Engineer: The target is a bacterial Ig-like domain-containing protein from Salinicoccus, possibly just one domain of it. Its sequence is: MMLISGCGGQKDTVILSEPVPYQSLPAHAEGIFMALEEDIFYGTPEKMHVTLLNDSREVYHYGAYYQLEYKKDGMWHIVPYRENIFAKYPDFKNTGKLLEPNEGIEQNYLPEDLDLKLAPGNYRLVKTFIHSSDDYTVSVAVPFTIR

The starting antibody Fv, numbered sequentially along each chain, is: VH: DVQLQESGPSLVKPSQTLSLTCSVTGDSSGNRQLSWIRKFPGNRLEYMGFVDSKGKIYYNPSLKSRISITRDTSKNQYYLDLNSVTTEDTATYYCANRFLSYWGQGTLVTVSA VL: DIVLTQSPATLSVTPGNSVSLSCRASQSVRKRLHWYQQKSHESPRLLIKYRDTLDSGIPSRFSGSGSGTDFTLSINSVETEDFGMYFCQQSKSDSTTFGGGTKLEIK

In silico complex, binder last:
């Protein structure tokens, strides 16, 4: 895994060097919808308030895990978590809860609890859902800006 | 596809109880929450309330003393009762999912002597 | 209750032209503002959810924008099937409310 800083300035966001394979992710796919309450944050977000809706007939697994991606040179790159975060929060994963048909729930994400330092720039929040009876997944994304 | 169908009397007398059924077809396991909405003459929409998948019920405060929303999950049916109706309760009544992303056809209920 | 005020009450437009419909909330609803179309003798149809996200199957000529209290539904190049009533709806509180509607009619 190769890490690079964003644009070589102070307080650069740490990102993976390889762009993510899916550069276009919608906020709504397969009946799964995600909304982020704020479009703009000032500094590393203290709280990201998220709504997740399942407007399908299917049941999906989800959990506490979320992914942040940073736009560098027109491409989305993963903002990695340090390995100690997964040991510290063993339930920080894409499973553990069910999103039932026609169910809506809210989650609050606290990037500072995950020791993230996020520089100004363009980001997207990515959430992945796992179909309960198949091996396929659904990922949705919502952009936001840090100023 | 999930389909919603309202049914019940089209004419109700003042002071009686308006009773409607919403029947859900096309997904016996998935659509366990439902909202009721009505549209008055003159195109004013009023949200009446919901029941969610956990059995939580919400009633519009303007209706709270007169309204009852219930369900029978074994029949995939949802019920609206509105007590002590007046002519001002004349409206087209809709059921919809809780997120209001799809609606039944609606049924006109006229309250008249 | 959160009051939603839609303007104009009626909007006459020639097909092919673009229009904007306004919805103003009496207090901030953040992004929890949704748009519906209702044609004569039909049920309401969800167009836009959470300010700016098109519902599945809605043509891209529809778009939503706005902030906290001021919201706009835009229809780029109106088609004949677009005529009818348009309502905004807020879901900020459990006491969901609708706007009074805008009638879009042929000029």
């Amino acid at each position: 895994m190769m890490l690079i800083s964003g644009c070589g300035g102070q307080k650069d966001t740490v990102i993976l060097s390889e762009p993510v394979p899916y550069q276009s992710l919608p906020a709504h796919a397969e009946g799964i919808f995600m909304a982020l309450e704020e479009d703009i944050f000032y500094g590393t977000p203290e709280k990201m308030h998220v709504t997740l809706l399942n407007d399908s007939r299917e049941v999906y697994h989800y959990g506490a895990y979320y992914q942040l991606e940073y736009k560098k040179d027109g491409m989305w790159h993963i903002v990695p978590y340090r390995e100690n975060i997964f040991a510290k929060y063993p339930d920080f994963k894409n499973t553990g809860k069910l999103l039932e048909p026609n169910e809506g729930i809210e989650q609050n994400y606290l990037p500072e609890d995950l020791d993230l330092k996020l520089a100004p720039g363009n980001y997207r929040l990515v959430k992945t859902f796992i179909h309960s009876s198949d091996d396929y997944t659904v990922s949705v994304a919502v952009p936001f800006t840090i100023r | 596809d999930v389909q919603l169908q309202e049914s019940g009397p089209s004419l109700v007398k003042p002071s009686q109880t308006l009773s409607l059924t919403c029947s859900v077809t096309g997904d016996s396991s998935g659509n366990r929450q439902l909202s009721w909405i009505r549209k008055f003459p003159g195109n004013r929409l009023e949200y009446m309330g919901f029941v969610d998948s956990k059995g939580k019920i919400y009633y519009n405060p303007s209706l709270k003393s007169r309204i009852s929303i219930t369900r029978d999950t074994s029949k995939n049916q949802y019920y609206l009762d509105l007590n002590s109706v007046t002519t001002e309760d004349t409206a087209t009544y809709y059921c919809a999912n809780r997120f209001l992303s799809y609606w039944g056809q609606g049924t006109l209920v006229t309250v008249s002597a | 209750d959160i009051v939603l005020t839609q303007s104009p009450a009626t909007l006459s437009v020639t097909p092919g032209n673009s229009v904007s419909l306004s919805c103003r909330a009496s207090q901030s609803v953040r992004k929890r503002l949704h748009w519906y179309q209702q044609k004569s003798h039909e049920s309401p149809r969800l167009l836009i959810k959470y300010r700016d996200t098109l519902d599945s199957g809605i043509p891209s000529r529809f778009s939503g924008s706005g902030s906290g209290t001021d919201f706009t539904l835009s229809i780029n190049s109106v088609e004949t099937e677009d005529f009818g009533m348009y309502f905004c709806q807020q879901s900020k509180s459990d006491s969901t409310t609708f706007g009074g509607g805008t009638k879009l009619e042929i000029k």

Where does it sit?

Analyst: On strands bearing target F33, A35, T51, L53, G104 and E106, and on nearby loops, including the acidic run E37, E38 and D39. The structures and binding verdicts here are all computed, with nothing measured.

Engineer: Take G to P at heavy position 30 with T to I at light 53. The glycine has no steady contact, and the threonine rests on target F33. I'm curious whether the predicted hold is firmer.

Analyst: No, far less firm. The mutant has no reliable pose. Proline may constrain the heavy loop, or isoleucine may fit poorly, but I can't separate them.

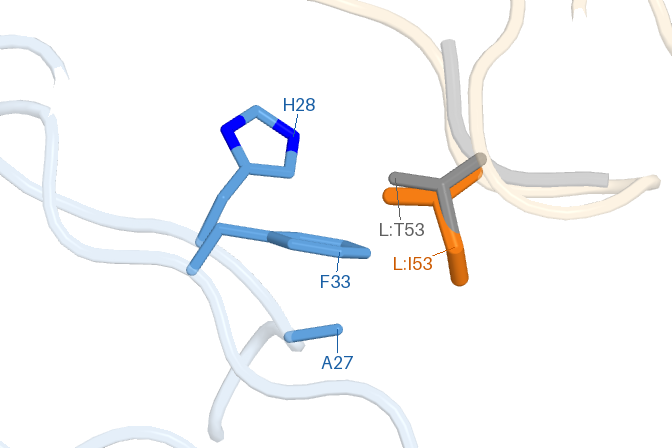
Light T to I at 53 near target A27, H28 and F33, with the old side chain gray, the new orange and target residues blue. Throughout, dashed lines are the polar contacts of just the one model drawn; some don't hold up in repeat predictions, and the text doesn't count them.

Engineer: Might T to N at light 53 alone, beside that same F33, be expected to bind more poorly?

Analyst: No, it should bind better, and it becomes the incumbent. Asparagine also lies against F33, so the contacts don't explain the gain.

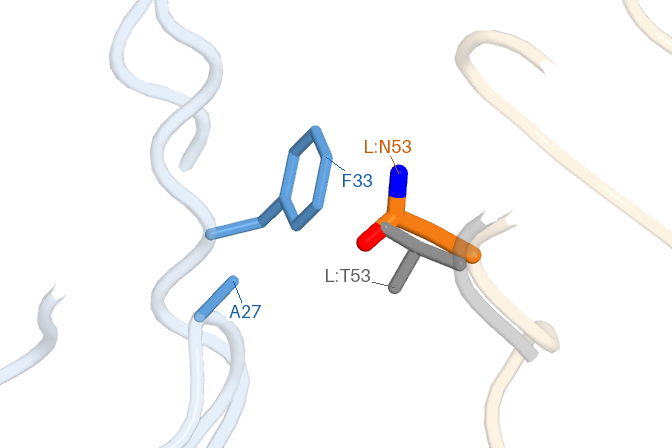
Light T to N at 53, with target A27 and F33.

Engineer: Give a verdict on Y to V at heavy 102 with K to S at light 49. The tyrosine grazes target D55 and N102, and the framework lysine leans on F33.

Analyst: Much looser, by prediction, with no dependable pose. Serine may be too short to reach F33, though the valine could also be responsible.

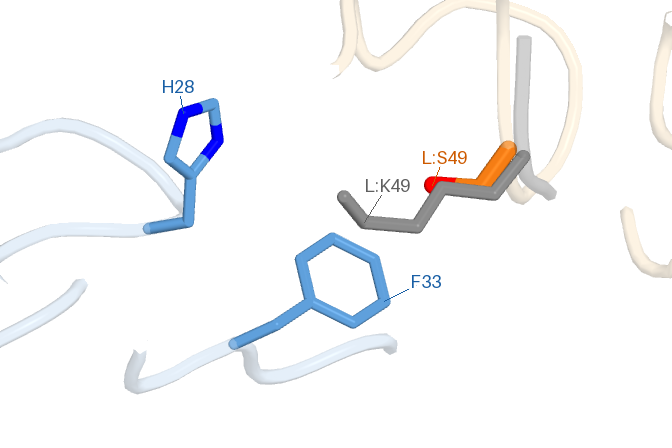
Light K to S at 49, with target H28 and F33.

Engineer: What about D to R at heavy 27 with Y to D at light 50? The aspartate brushes target R57 and P101, while the tyrosine covers F33 and A35. Is the modelled grip firmer?

Analyst: No, far weaker, and the placement is uncertain. Both mutations are plausible causes: one puts positive charge near R57, and the other swaps an aromatic ring for an acid on a hydrophobic patch.

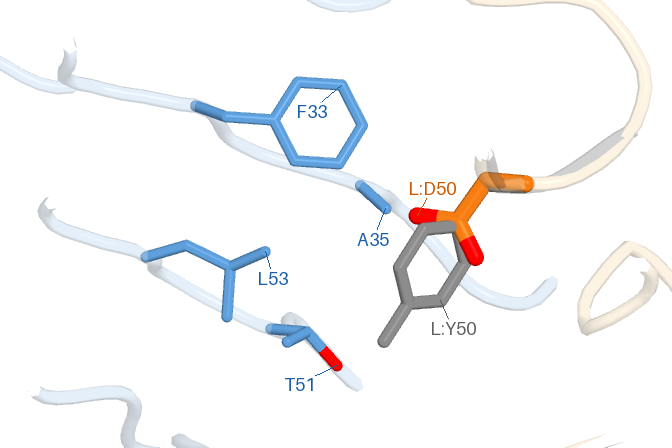
Light Y to D at 50, overlaid on the earlier design's pose, with target F33, A35, T51 and L53.

Engineer: Heavy F99 sits on target L53, E103 and G104. Light R32 forms salt bridges with target E37 and E106 and a hydrogen bond to T51. Might F to L at 99 with R to Y at 32 bind more poorly?

Analyst: Yes, much poorer binding is expected, and no clear pose emerges. Tyrosine cannot replace those salt bridges, and leucine offers less flat surface, so either could matter.

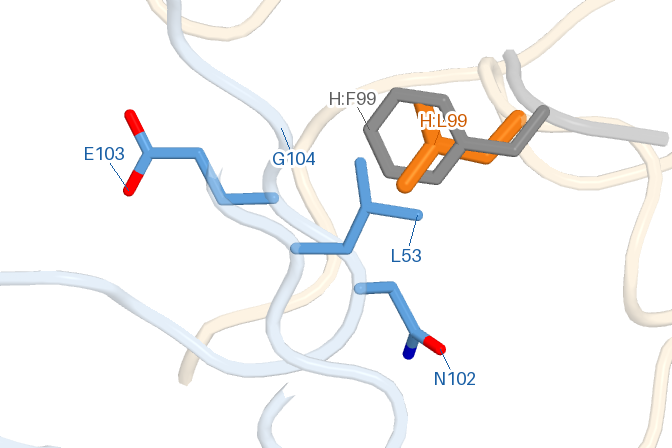
Heavy F to L at 99, with target L53, N102, E103 and G104.

Engineer: Tighter, looser or the same for R to Q at light 30 with K to H at light 49? The arginine touches target E37 and pairs with E38, and the lysine contacts F33.

Analyst: Far looser in the prediction, with no trustworthy pose. Light 49 has now changed in two such mutants, which suggests the lysine matters, but neither isolates it.

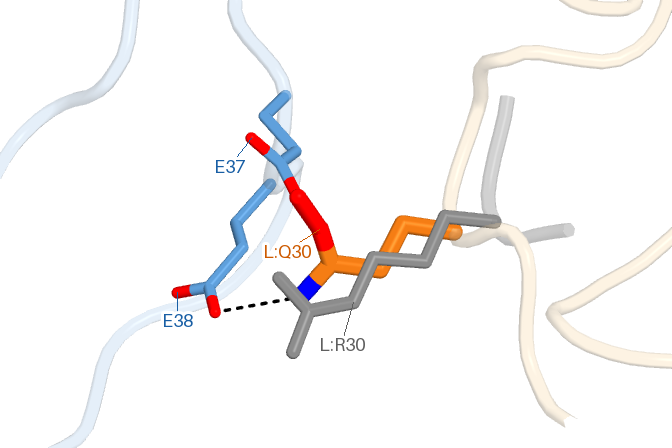
Light R to Q at 30, with target E37 and E38.

Engineer: I'm curious about F to Y at heavy 99 alone, where the ring meets target L53, E103 and G104. Does it hold more firmly?

Analyst: No, just as firmly by prediction, so the incumbent stays. Tyrosine keeps L53 and G104 and hydrogen-bonds to the G104 backbone. Light R32 and Y50 gain contacts, but heavy S101 loses its hydrogen bond to target D55, so the changes may cancel.

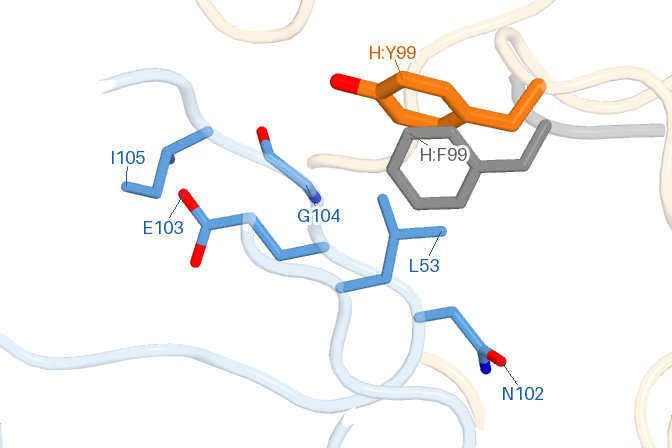
Heavy F to Y at 99, with target L53, N102, E103, G104 and I105.

Engineer: Might replacing that same phenylalanine, F to M at heavy 99, weaken binding?

Analyst: Yes, poorer binding is expected. Methionine keeps only target L53, and new contacts from heavy R32 and light Y50 don't compensate. A flat ring probably covers the strand at G104 better than a flexible chain does.

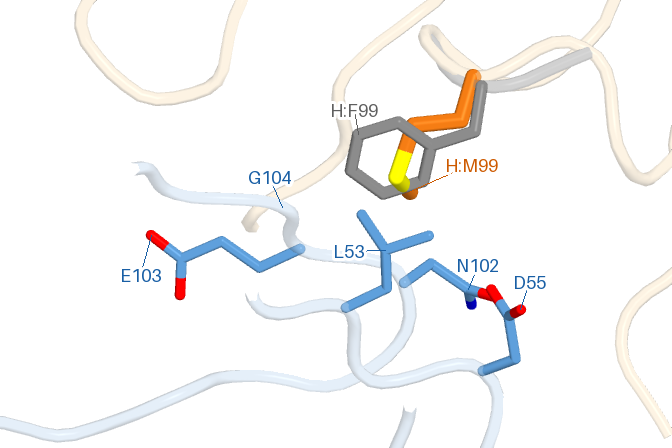
Heavy F to M at 99, with target L53, D55, N102, E103 and G104.

Engineer: Your verdict on Q to Y at heavy 33 with R to K at light 51? The glutamine hydrogen-bonds to the backbone of target N102, and the arginine pairs with D39.

Analyst: Much looser, as modelled, without a settled pose. Tyrosine may crowd the backbone, or lysine, despite keeping the charge, may lack arginine's reach.

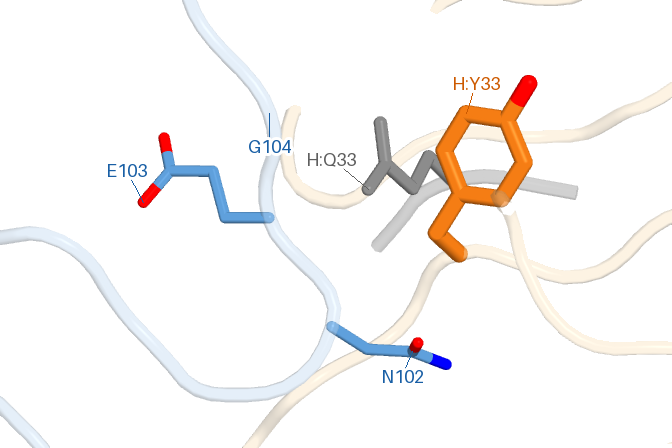
Heavy Q to Y at 33, with target N102, E103 and G104.

Engineer: Light K31 hydrogen-bonds to the backbone of target L36 and forms a salt bridge with D39. Does K to L at 31 leave the target more firmly bound?

Analyst: Yes, more firmly in the prediction, making it the incumbent. Leucine nestles against E37, E38 and D39, and its backbone hydrogen-bonds to that of E37. Heavy Q33 and light Y50 gain hydrogen bonds, while heavy S101 loses one. A close fit may be worth more here than charge, especially as light R51 also pairs with D39.

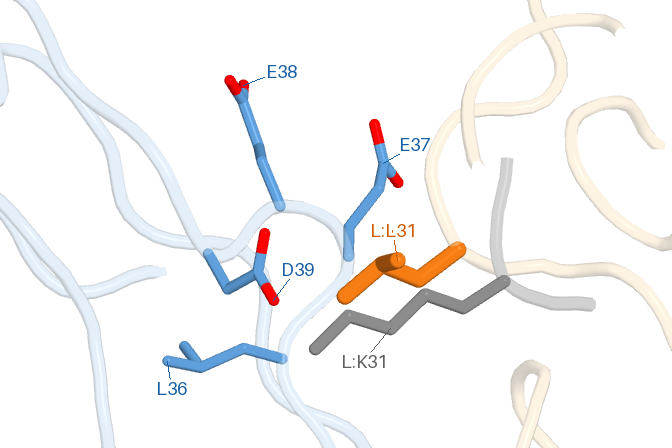
Light K to L at 31, with target L36, E37, E38 and D39.

Engineer: Might Y to R at heavy 102 with L to F at light 31 bind more poorly? The tyrosine only skims target N102, and the leucine lies along the acidic loop.

Analyst: Yes, far poorer binding is expected, with no convincing pose. Phenylalanine may be too bulky there, but heavy 102 has also changed in an earlier mutant that lost its pose.

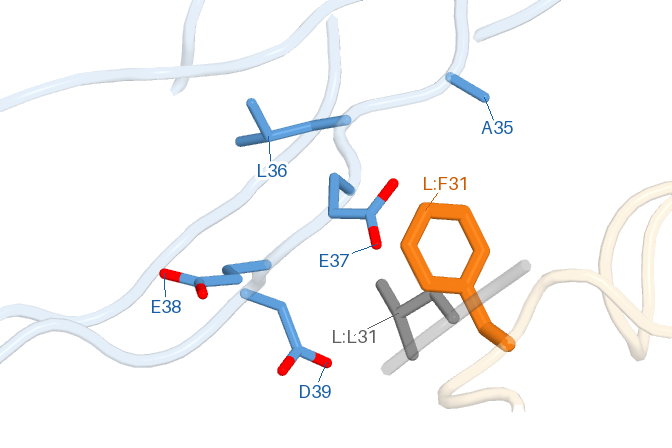
Light L to F at 31, with target A35, L36, E37, E38 and D39.

Engineer: Give a verdict on D to E at heavy 27 with R to G at light 30. The aspartate grazes target P101, and the arginine bridges to E37 and E38.

Analyst: Tighter, by prediction, and both carry forward. The longer glutamate reaches target R57 for a salt bridge. Glycine hardly meets the acidic loop and light L31 loses contact with E38, but light K92 now pairs with E37 and E38. Removing the arginine may make room for that lysine, though neither mutation earns the credit alone.

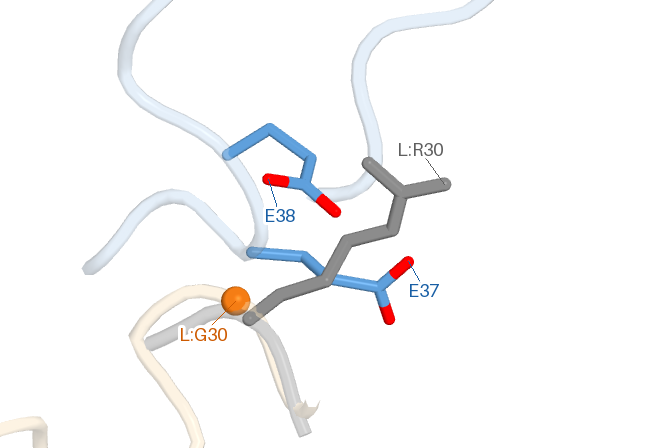
Light R to G at 30, with target E37 and E38.

Engineer: What about F to Y at heavy 99 with S to T at heavy 101? The ring now rests on target T51, L53 and G104, and the serine has no stable contact. Is the hold firmer?

Analyst: Yes, it is predicted firmer, giving a new incumbent. Tyrosine keeps those contacts and adds packing and a hydrogen bond with target E106. Threonine makes no steady contact, and light D55 no longer sits near the like-charged target D55. Tyrosine alone is neutral in the earlier background, so any benefit may depend on the threonine or the intervening mutations.

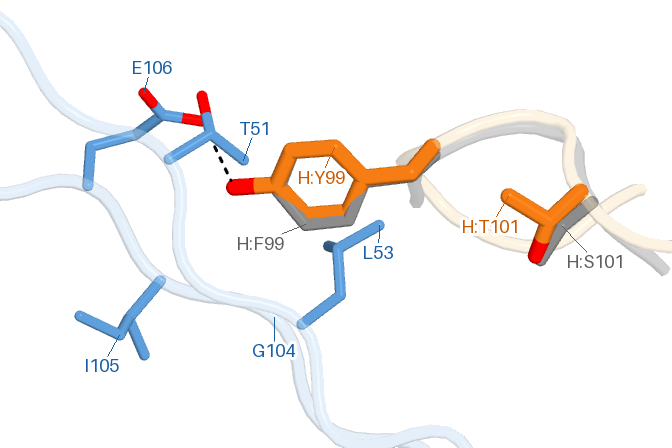
Heavy F to Y at 99 and S to T at 101, with target T51, L53, G104, I105 and E106.

Engineer: Might G to I at light 30 with R to G at light 51 bind more poorly? The glycine brushes target E37 and E38, and the arginine pairs with D39.

Analyst: Yes, much poorer binding is expected, and the pose is unreliable. Glycine at 51 cannot keep the salt bridge, and isoleucine might obstruct light K92.

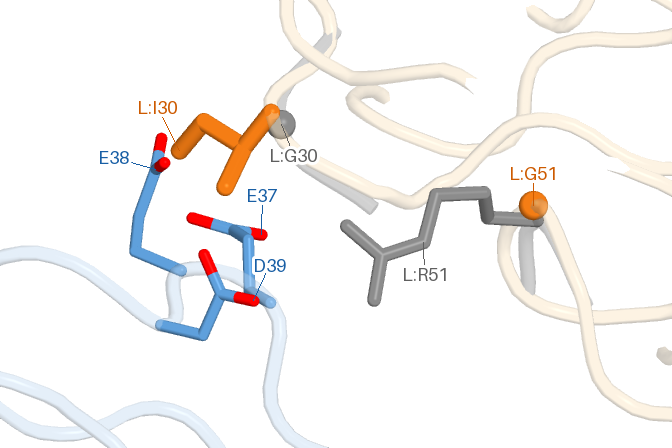
Light G to I at 30 and R to G at 51, overlaid on the earlier design's pose, with target E37, E38 and D39.

Engineer: Which design is best overall?

Analyst: The incumbent, with heavy E27, Y99 and T101 and light G30, L31 and N53. It has a confident modelled interface and is predicted to bind far better than the start: VH: DVQLQESGPSLVKPSQTLSLTCSVTGESSGNRQLSWIRKFPGNRLEYMGFVDSKGKIYYNPSLKSRISITRDTSKNQYYLDLNSVTTEDTATYYCANRYLTYWGQGTLVTVSA VL: DIVLTQSPATLSVTPGNSVSLSCRASQSVGLRLHWYQQKSHESPRLLIKYRDNLDSGIPSRFSGSGSGTDFTLSINSVETEDFGMYFCQQSKSDSTTFGGGTKLEIK

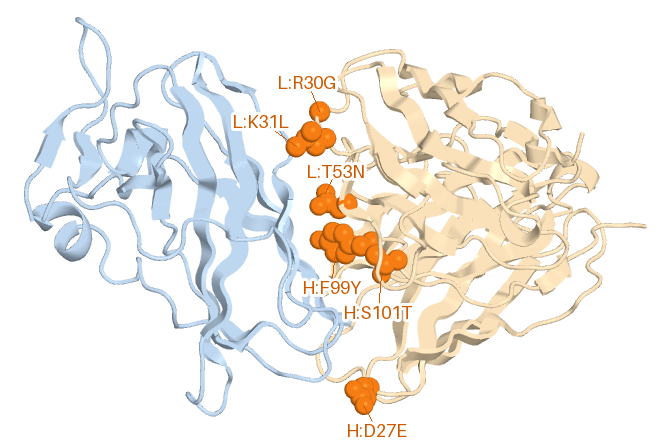
The final complex, with the target pale blue, the binder pale orange and side chains that differ from the start as orange spheres.

Engineer: What does this target want from a binder?

Analyst: The predictions favor positive side chains facing its acids: light R32 at target E37 and E106, light R51 at D39, and light K92 at E37 and E38. Within that loop they prefer leucine to lysine at light 31, and accept glycine at light 30. Target F33 is covered by light K49, Y50 and N53. Heavy 99 suits an aromatic ring over target L53 and G104, with tyrosine also reaching E106, and glutamate at heavy 27 complements target R57.

They argue against methionine at heavy 99. They also suggest caution in replacing light R32, K49, Y50 or R51 or heavy Y102, or in enlarging light L31, although that evidence comes only from paired mutations.